# Designing a minibinder against a Crp-like transcriptional regulator from Lactobacillaceae

Target sequence: MAHTQHQHSLTRELACINQVPIFQHLSDEQKVSVAQVTRPVHAAKGETVFAMGEVSQTLYIVNTGQVRLYHLAADGHEQVLRVLNPGDFVGETALFTDEIHASFAAATQTGELCTISRAALTALVKTLPPVALALLQALADRLKTAERQATLLAIPDALPRLAGYLQAISGRQAITLTLPMSKQDLAAYLGMTPESLSRKLRQLAKAGIIETVGRRQIGIIAPEKLAELAPE

Starting binder: MLDKDVFYKDDDNFYIIFIDEDDEIVATAEASKGDNGEKSAYVRFYFKNYPDFLDKVESMSDEELYDYLFELAQ

Folding the sequences together gives this model.
């Protein structure tokens, strides 16, 4: 009864599985089982991964590249909700209900996604309790991040919003950090225009609070001064 | 004379903000390259107090402007 399935060559799937925290505690044997229900999908820059209103039936894991989740505001501007880097995932709500996607997802960098169907994910959660616990931790972390973003977006002035964001991702330390998203996506994430973000970054740099090092790198020079600008 | 701040969407698609020493935005530029390699670009001026830059930009085709902006974004 042996037939050629996918030849047990699961290198791409295992690389993806090894990156994502919800599977990190599984044995090598268990990871192979997950990889067998995992399908690689190519996503070219600009491609839609899913659209708002579509039925959510699939867990998406970013193996390589980058995906952004966004909502279209009433004025047509994009509000970035999250940017997914390698190891991040979305679509786990398929475990709970037949929900529709409340946002759009599109690739911002060409790469590969790994997908797991609702049925397969449900089976994994039922048979591998560490996966369920890891999902709860990931969801708790996302909730915390989403609440922080909501708090920042409620602040009318762009400078305190930017300062609060930088404080949060720097851990209040004088470090050089890599932004998890482009400056264009960061502006949309913080609910400001590229022009406003540019002005505020320059204002912080002129004050000696930060330095801009590269396309996505910012050095935090004076974290105490940054904290004075951030909301409490 | 004009500083710039570059907002990359990716290596081929970007937005440039041109700023004077008083942090006033003089112009913005958008540069795009489609999947078929077709180049497009345009520049919006808020102030016309840099006439050499203005004249240069307005004399260029879309492809010339894209290439010029690409070099400036380096």
């Amino acid at each position: 009864m042996a037939h050629t399935q996918h030849q047990h060559s699961l290198t791409r799937e295992l690389a993806c599985i090894n990156q994502v925290p919800i599977f990190q505690h599984l044995s090598d044997e268990q990871k192979v089982s997950v990889a067998q229900v995992t399908r690689p999908v190519h996503a070219a820059k600009g491609e839609t991964v899913f659209a708002m209103g579509e039925v959510s039936q699939t867990l998406y894991i970013v193996n390589t590249g980058q995906v952004r989740l966004y909502h279209l505001a009433a004025d047509g501007h994009e509000q970035v909700l999250r940017v997914l880097n390698p190891g991040d995932f979305v679509g786990e709500t398929a475990l709970f209900t037949d929900e529709i996607h409340a946002s759009f997802a599109a690739a911002t960098q060409t790469g590969e996604l790994c997908t797991i169907s609702r049925a397969a994910l449900t089976a994994l959660v039922k048979t591998l309790p560490p996966v369920a616990l890891a999902l709860l931790q990931a969801l708790a972390d996302r909730l915390k991040t989403a609440e922080r973003q909501a708090t920042l977006l409620a602040i009318p002035d762009a400078l305190p919003r930017l300062a609060g964001y930088l404080q949060a991702i720097s851990g209040r330390q004088a470090i050089t950090l890599t932004l998890p998203m482009s400056k264009q996506d960061l502006a949309a994430y913080l609910g400001m225009t590229p022009e406003s973000l540019s002005r505020k970054l320059r204002q912080l740099a002129k004050a000696g609070i930060i330095e801009t090092v590269g396309r996505r790198q910012i050095g935090i020079i004076a974290p105490e001064k940054l904290a004075e600008l951030a909301p409490e | 004379m004009l500083d710039k701040d570059v907002f990359y969407k990716d290596d081929d698609n970007f937005y440039i903000i041109f700023i004077d020493e008083d942090d006033e935005i003089v112009a913005t530029a958008e540069a795009s390259k489609g999947d078929n390699g077709e180049k497009s670009a345009y520049v919006r001026f808020y102030f016309k107090n840099y006439p050499d830059f203005l004249d240069k930009v307005e004399s260029m085709s879309d492809e010339e402007l894209y290439d010029y902006l690409f070099e400036l974004a380096q």

The structures and binding outcomes here are all predictions, with no affinity measurements behind them.

## 1. T28S

T28S is predicted to be damaging. Binder Thr28, in the third strand, rests against target Glu195. Serine lacks threonine's methyl group and only grazes that residue here, and binder Val6 loses its backbone hydrogen bond to target Lys183. The parent sequence stays.

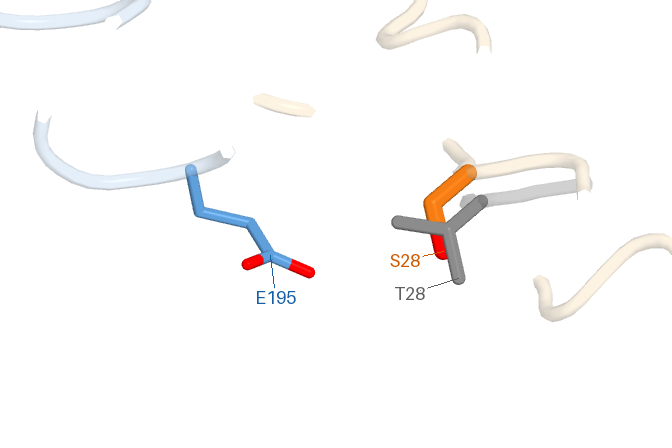
T28S beside target Glu195, with the old side chain in gray, the new one in orange and the target in blue. Here and below, any dashes link polar atoms that lie close in one sampled model; some don't hold up in repeat predictions, and the text doesn't count them.

## 2. Y46E

Y46E is expected to hurt. The binder's loop residue Tyr46 only brushes target Glu195, yet with glutamate there the complex cannot be modelled reliably. Repulsion between neighboring carboxylates is a plausible cause, and the substitution is dropped.

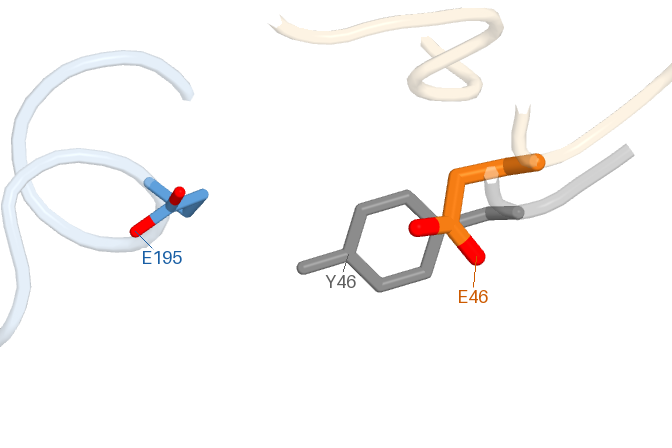
Y46E with target Glu195.

## 3. K9Q

K9Q comes out ahead in the prediction. Lys9, in the binder's first strand, hardly reaches target Thr108 and Gln184, whereas glutamine hydrogen bonds to target Ser182 and Asp185. Its amide can both donate and accept, which probably suits this polar patch.

Binder Asp5 also switches its salt bridge from target Lys183 to Arg202, binder Tyr15 meets target Gln184, and binder Val6 loses its bond to Lys183. This mutant becomes the parent sequence.

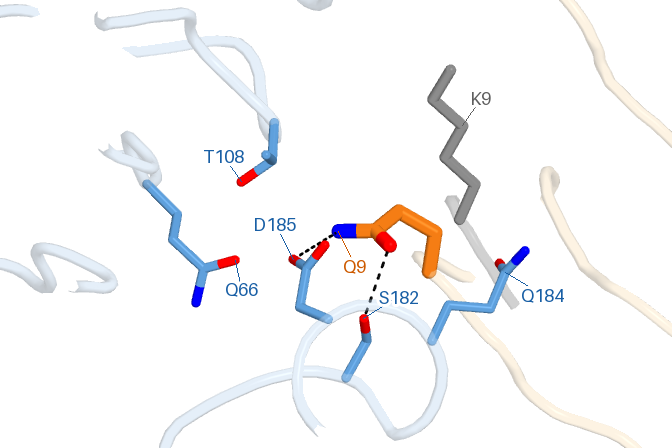
K9Q among target Gln66, Thr108, Ser182, Gln184 and Asp185.

## 4. Y8W and I25P

Together, Y8W and I25P are favored by the calculation. Binder Trp8 lies against target Arg215 as tyrosine did, offering a broader aromatic face to the positive charge. In a binder loop, Pro25 keeps isoleucine's contact with target Glu195, gives up the one with Arg199 and may stiffen the backbone. Binder Tyr46 also settles against Glu195. Both substitutions are carried forward, though their contributions cannot be separated.

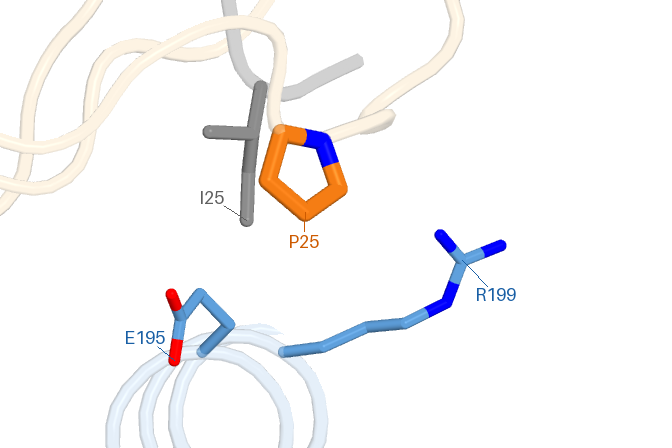
I25P with target Glu195 and Arg199.

## 5. W8F and I17L

The mutant with W8F and I17L is a far poorer predicted binder, with no dependable placement on the target. In the parent sequence, binder Trp8 covers target Arg215, and Ile17 in the second strand sits against target Pro194 and Glu195. Either the smaller ring or the loss of strand-friendly beta branching could be responsible. Neither substitution is kept.

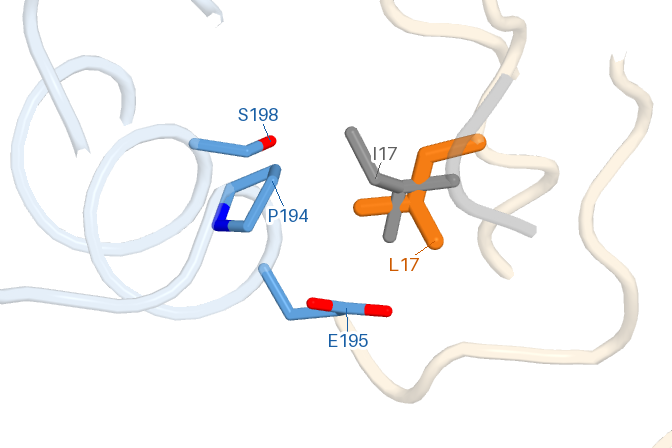
I17L near target Pro194, Glu195 and Ser198.

## 6. K33R

K33R is predicted to be tolerated, with essentially no change. Lys33 in the binder's third strand makes a backbone hydrogen bond to target Lys45, while arginine has no consistent contact. That bond seems to matter little, and the parent sequence stands.

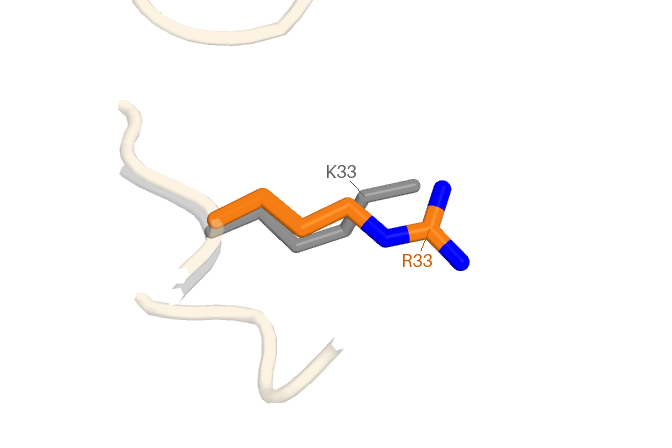
K33R, with no target residue close enough to show.

## 7. F7W

The calculation disfavors F7W. Phe7, in the binder's first strand, nestles among target Lys183, Pro194, Leu197 and Ser198. Tryptophan keeps these neighbors and adds Gln184, but binder Gln9 and Tyr15 lose their hydrogen bonds to target Ser182 and Glu195, respectively. The bulkier ring may nudge the sheet out of position, at a cost that new contacts with target Lys45 and Thr110 do not repay. Phenylalanine stays.

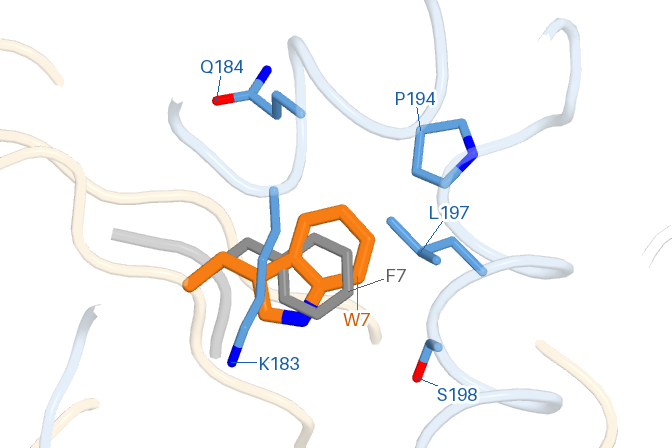
F7W amid target Lys183, Gln184, Pro194, Leu197 and Ser198.

## 8. D10N

D10N is expected to help. At the end of the binder's first strand, Asp10 forms a salt bridge with target Lys45. Asparagine, which can donate hydrogen bonds, instead bonds to the backbone of target Thr108. Binder Asp12 takes over the Lys45 salt bridge and binder Gln9 moves against Thr108, so the new bond apparently comes at little cost. Asn10 joins the parent sequence.

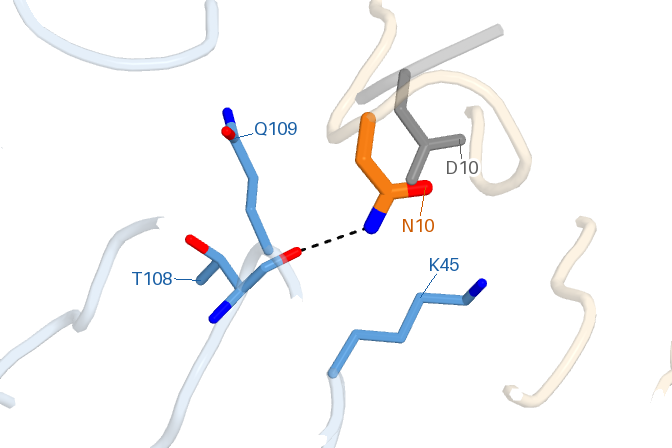
D10N with target Lys45, Thr108 and Gln109.

## 9. I19F

I19F falls far behind in the prediction. Ile19, in the binder's second strand, leans on target Arg202, and with phenylalanine no trustworthy complex emerges. Aromatic rings often pair well with arginine, but this one may be too bulky for the space. Isoleucine is retained.

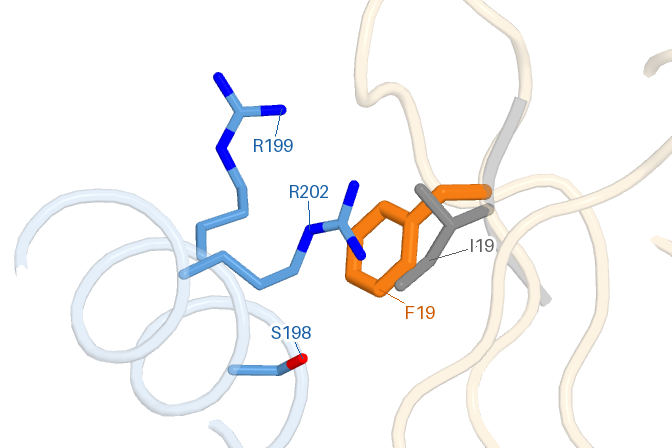
I19F near target Ser198, Arg199 and Arg202.

## 10. T28S

On the current parent sequence, T28S is predicted to be advantageous. Where binder Thr28 simply rests against target Glu195, serine now hydrogen bonds to it. Binder Pro25, Glu30 and Asp35 also gain contacts with target Arg199, Gln184 and Ala44, respectively.

This reverses the result for mutant 1. The intervening substitutions have probably shifted the binder enough for the small hydroxyl side chain to reach the carboxylate. Ser28 is kept.

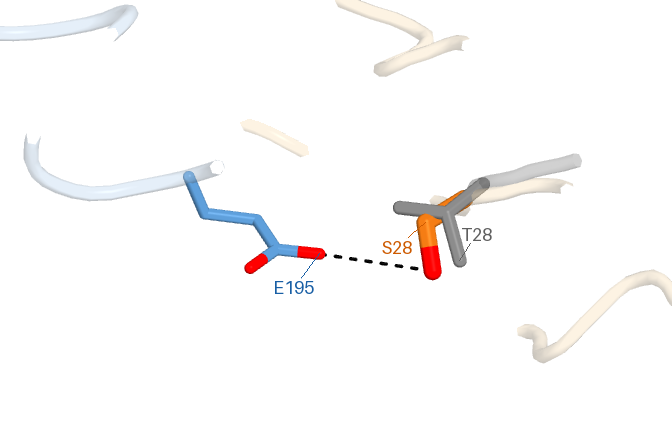
T28S with target Glu195.

## 11. N10M and P25Q

Combining N10M and P25Q is expected to hurt badly, and the binder's position becomes uncertain. Methionine's side chain cannot reproduce the bond from binder Asn10 to the target's Thr108 backbone. Glutamine replaces the rigid binder Pro25, which lies against target Glu195 and Arg199. Either could explain the loss, and both are discarded.

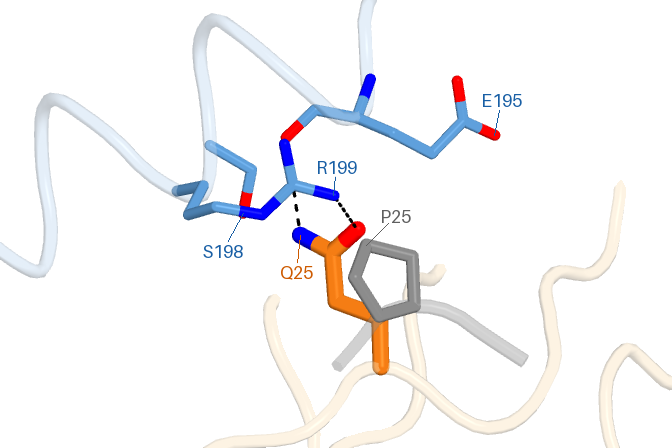
P25Q near target Glu195, Ser198 and Arg199.

## 12. I17V

I17V makes no real difference to the prediction. Binder Val17 keeps isoleucine's contacts with target Pro194 and Glu195 and also meets Ser198. A shorter beta-branched side chain appears sufficient, but without a gain the parent sequence keeps Ile17.

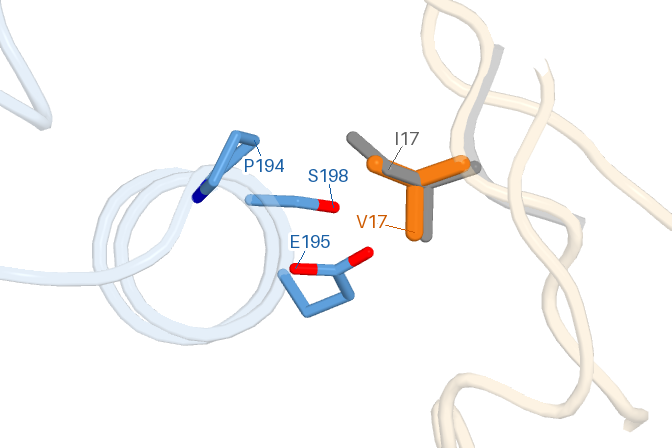
I17V with target Pro194, Glu195 and Ser198.

## 13. P25T and D35Y

P25T with D35Y gives a poorer predicted binder. Binder Thr25 holds proline's contact with target Glu195 but not with Arg199, and binder Glu24 loses its salt bridge to Arg199. In another binder loop, Tyr35 still touches target Ala44 but lacks aspartate's salt bridge to target Lys45 and hydrogen bond to Thr110. Losses at either site could be the cause, and neither substitution is adopted.

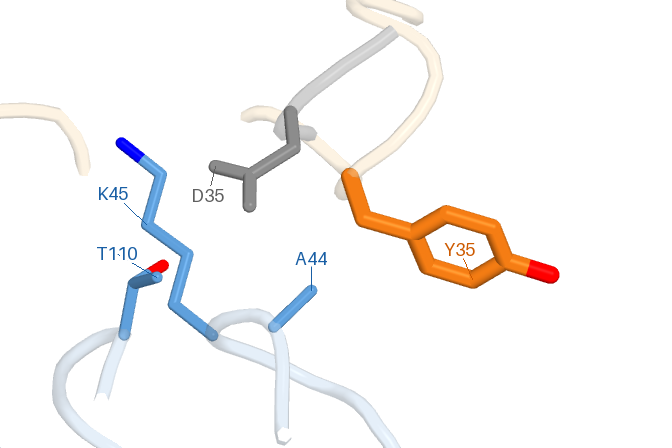
D35Y beside target Ala44, Lys45 and Thr110.

## 14. K33R

K33R comes out level with the parent sequence in the prediction. This time binder Lys33 only skims target Lys45, and arginine makes the backbone hydrogen bond. As in mutant 6, the bond comes or goes with little effect, so lysine remains.

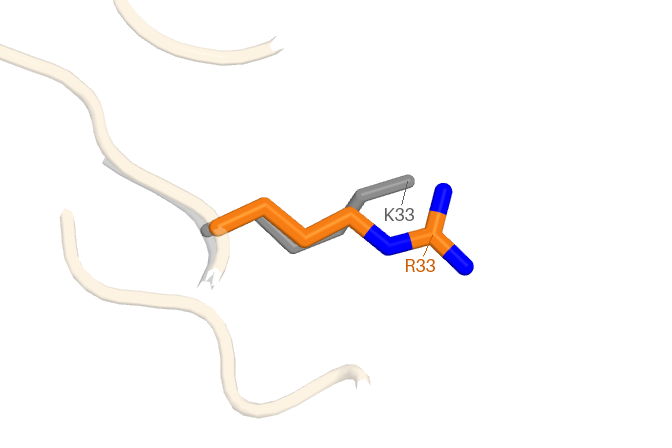
K33R, with no target residue near enough to be drawn.

## 15. F7V and Q9K

F7V together with Q9K is strongly disfavored by the calculation, which finds no convincing binding mode. Valine is probably too small to fill binder Phe7's site between target Lys183, Pro194 and Leu197. Lysine removes the amide of binder Gln9, which bonds to target Ser182 and Asp185. Mutant 3 suggests that this reversion costs something, but valine's share is unknown. Both are set aside.

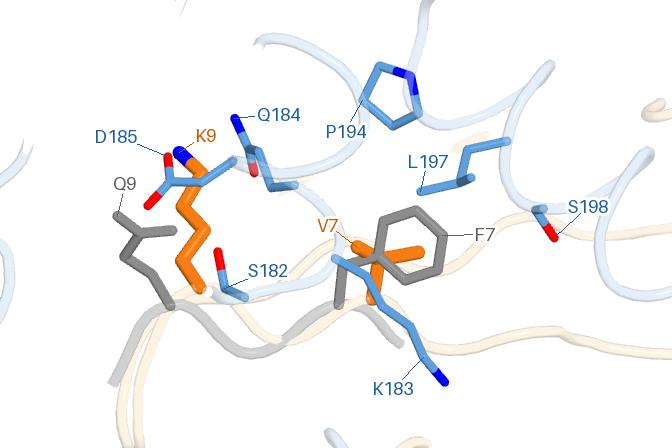
F7V and Q9K with target Ser182, Lys183, Gln184, Asp185, Pro194, Leu197 and Ser198.

## 16. W8H

W8H is predicted to be highly damaging. Binder His8 still lies against target Arg215, but its small, polar ring is likely a weaker partner for arginine than tryptophan's. Elsewhere, binder Glu30 loses its hydrogen bond to target Gln184, and binder Asp35 its salt bridge to target Lys45. The contacts only partly explain so large a drop. Trp8 stays.

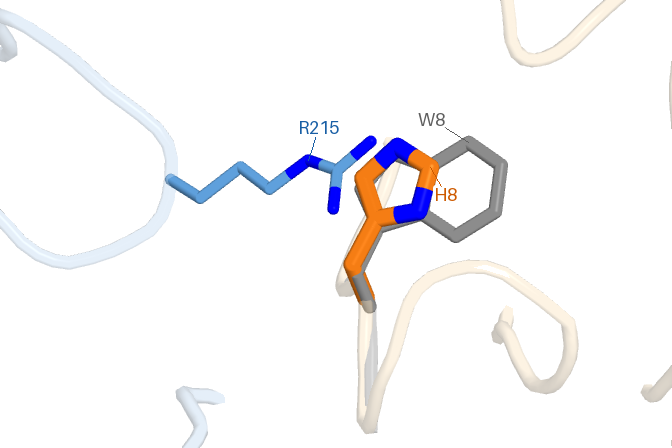
W8H against target Arg215.

## What the target wants

The best design is mutant 10, which carries Y8W, K9Q, D10N, I25P and T28S. It is a far better predicted binder than the starting sequence, and its interface is modelled with confidence.

Final binder: MLDKDVFWQNDDNFYIIFIDEDDEPVASAEASKGDNGEKSAYVRFYFKNYPDFLDKVESMSDEELYDYLFELAQ

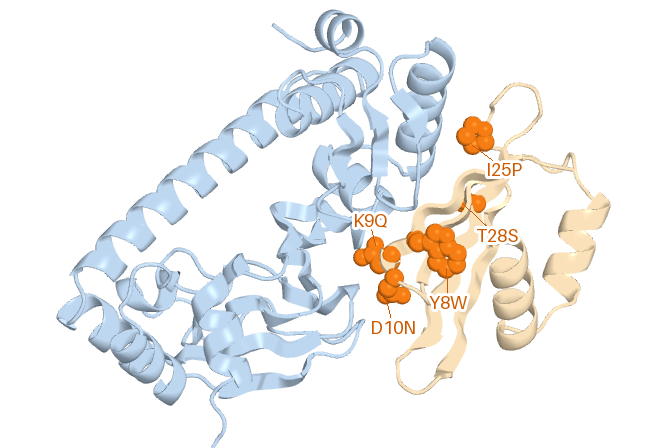
The final complex, with the target in pale blue, the binder in pale orange and the substituted side chains as orange spheres.

The predictions favor an interface built on the binder's first strand. They prefer phenylalanine at position 7, against target Pro194 and Leu197, and a large aromatic at 8, against target Arg215. Amides suit the next positions, with Gln9 bonding to target Ser182 and Asp185, and Asn10 to the target's Thr108 backbone.

Around target Glu195, the models favor isoleucine or valine at binder position 17 and hydrogen bonds from binder Tyr15, Tyr46 and Ser28, although serine helps only in the later background. Binder Pro25 fits here too, but is never tested alone. Acidic binder residues 3, 5, 11, 12, 23, 24 and 35 complement target Lys45, Arg199, Arg202, Lys206 and Arg215, while position 33 accepts lysine or arginine.

The calculations argue against extra bulk at binder positions 7 and 19, histidine at 8, and glutamate at 46, next to the target's own Glu195.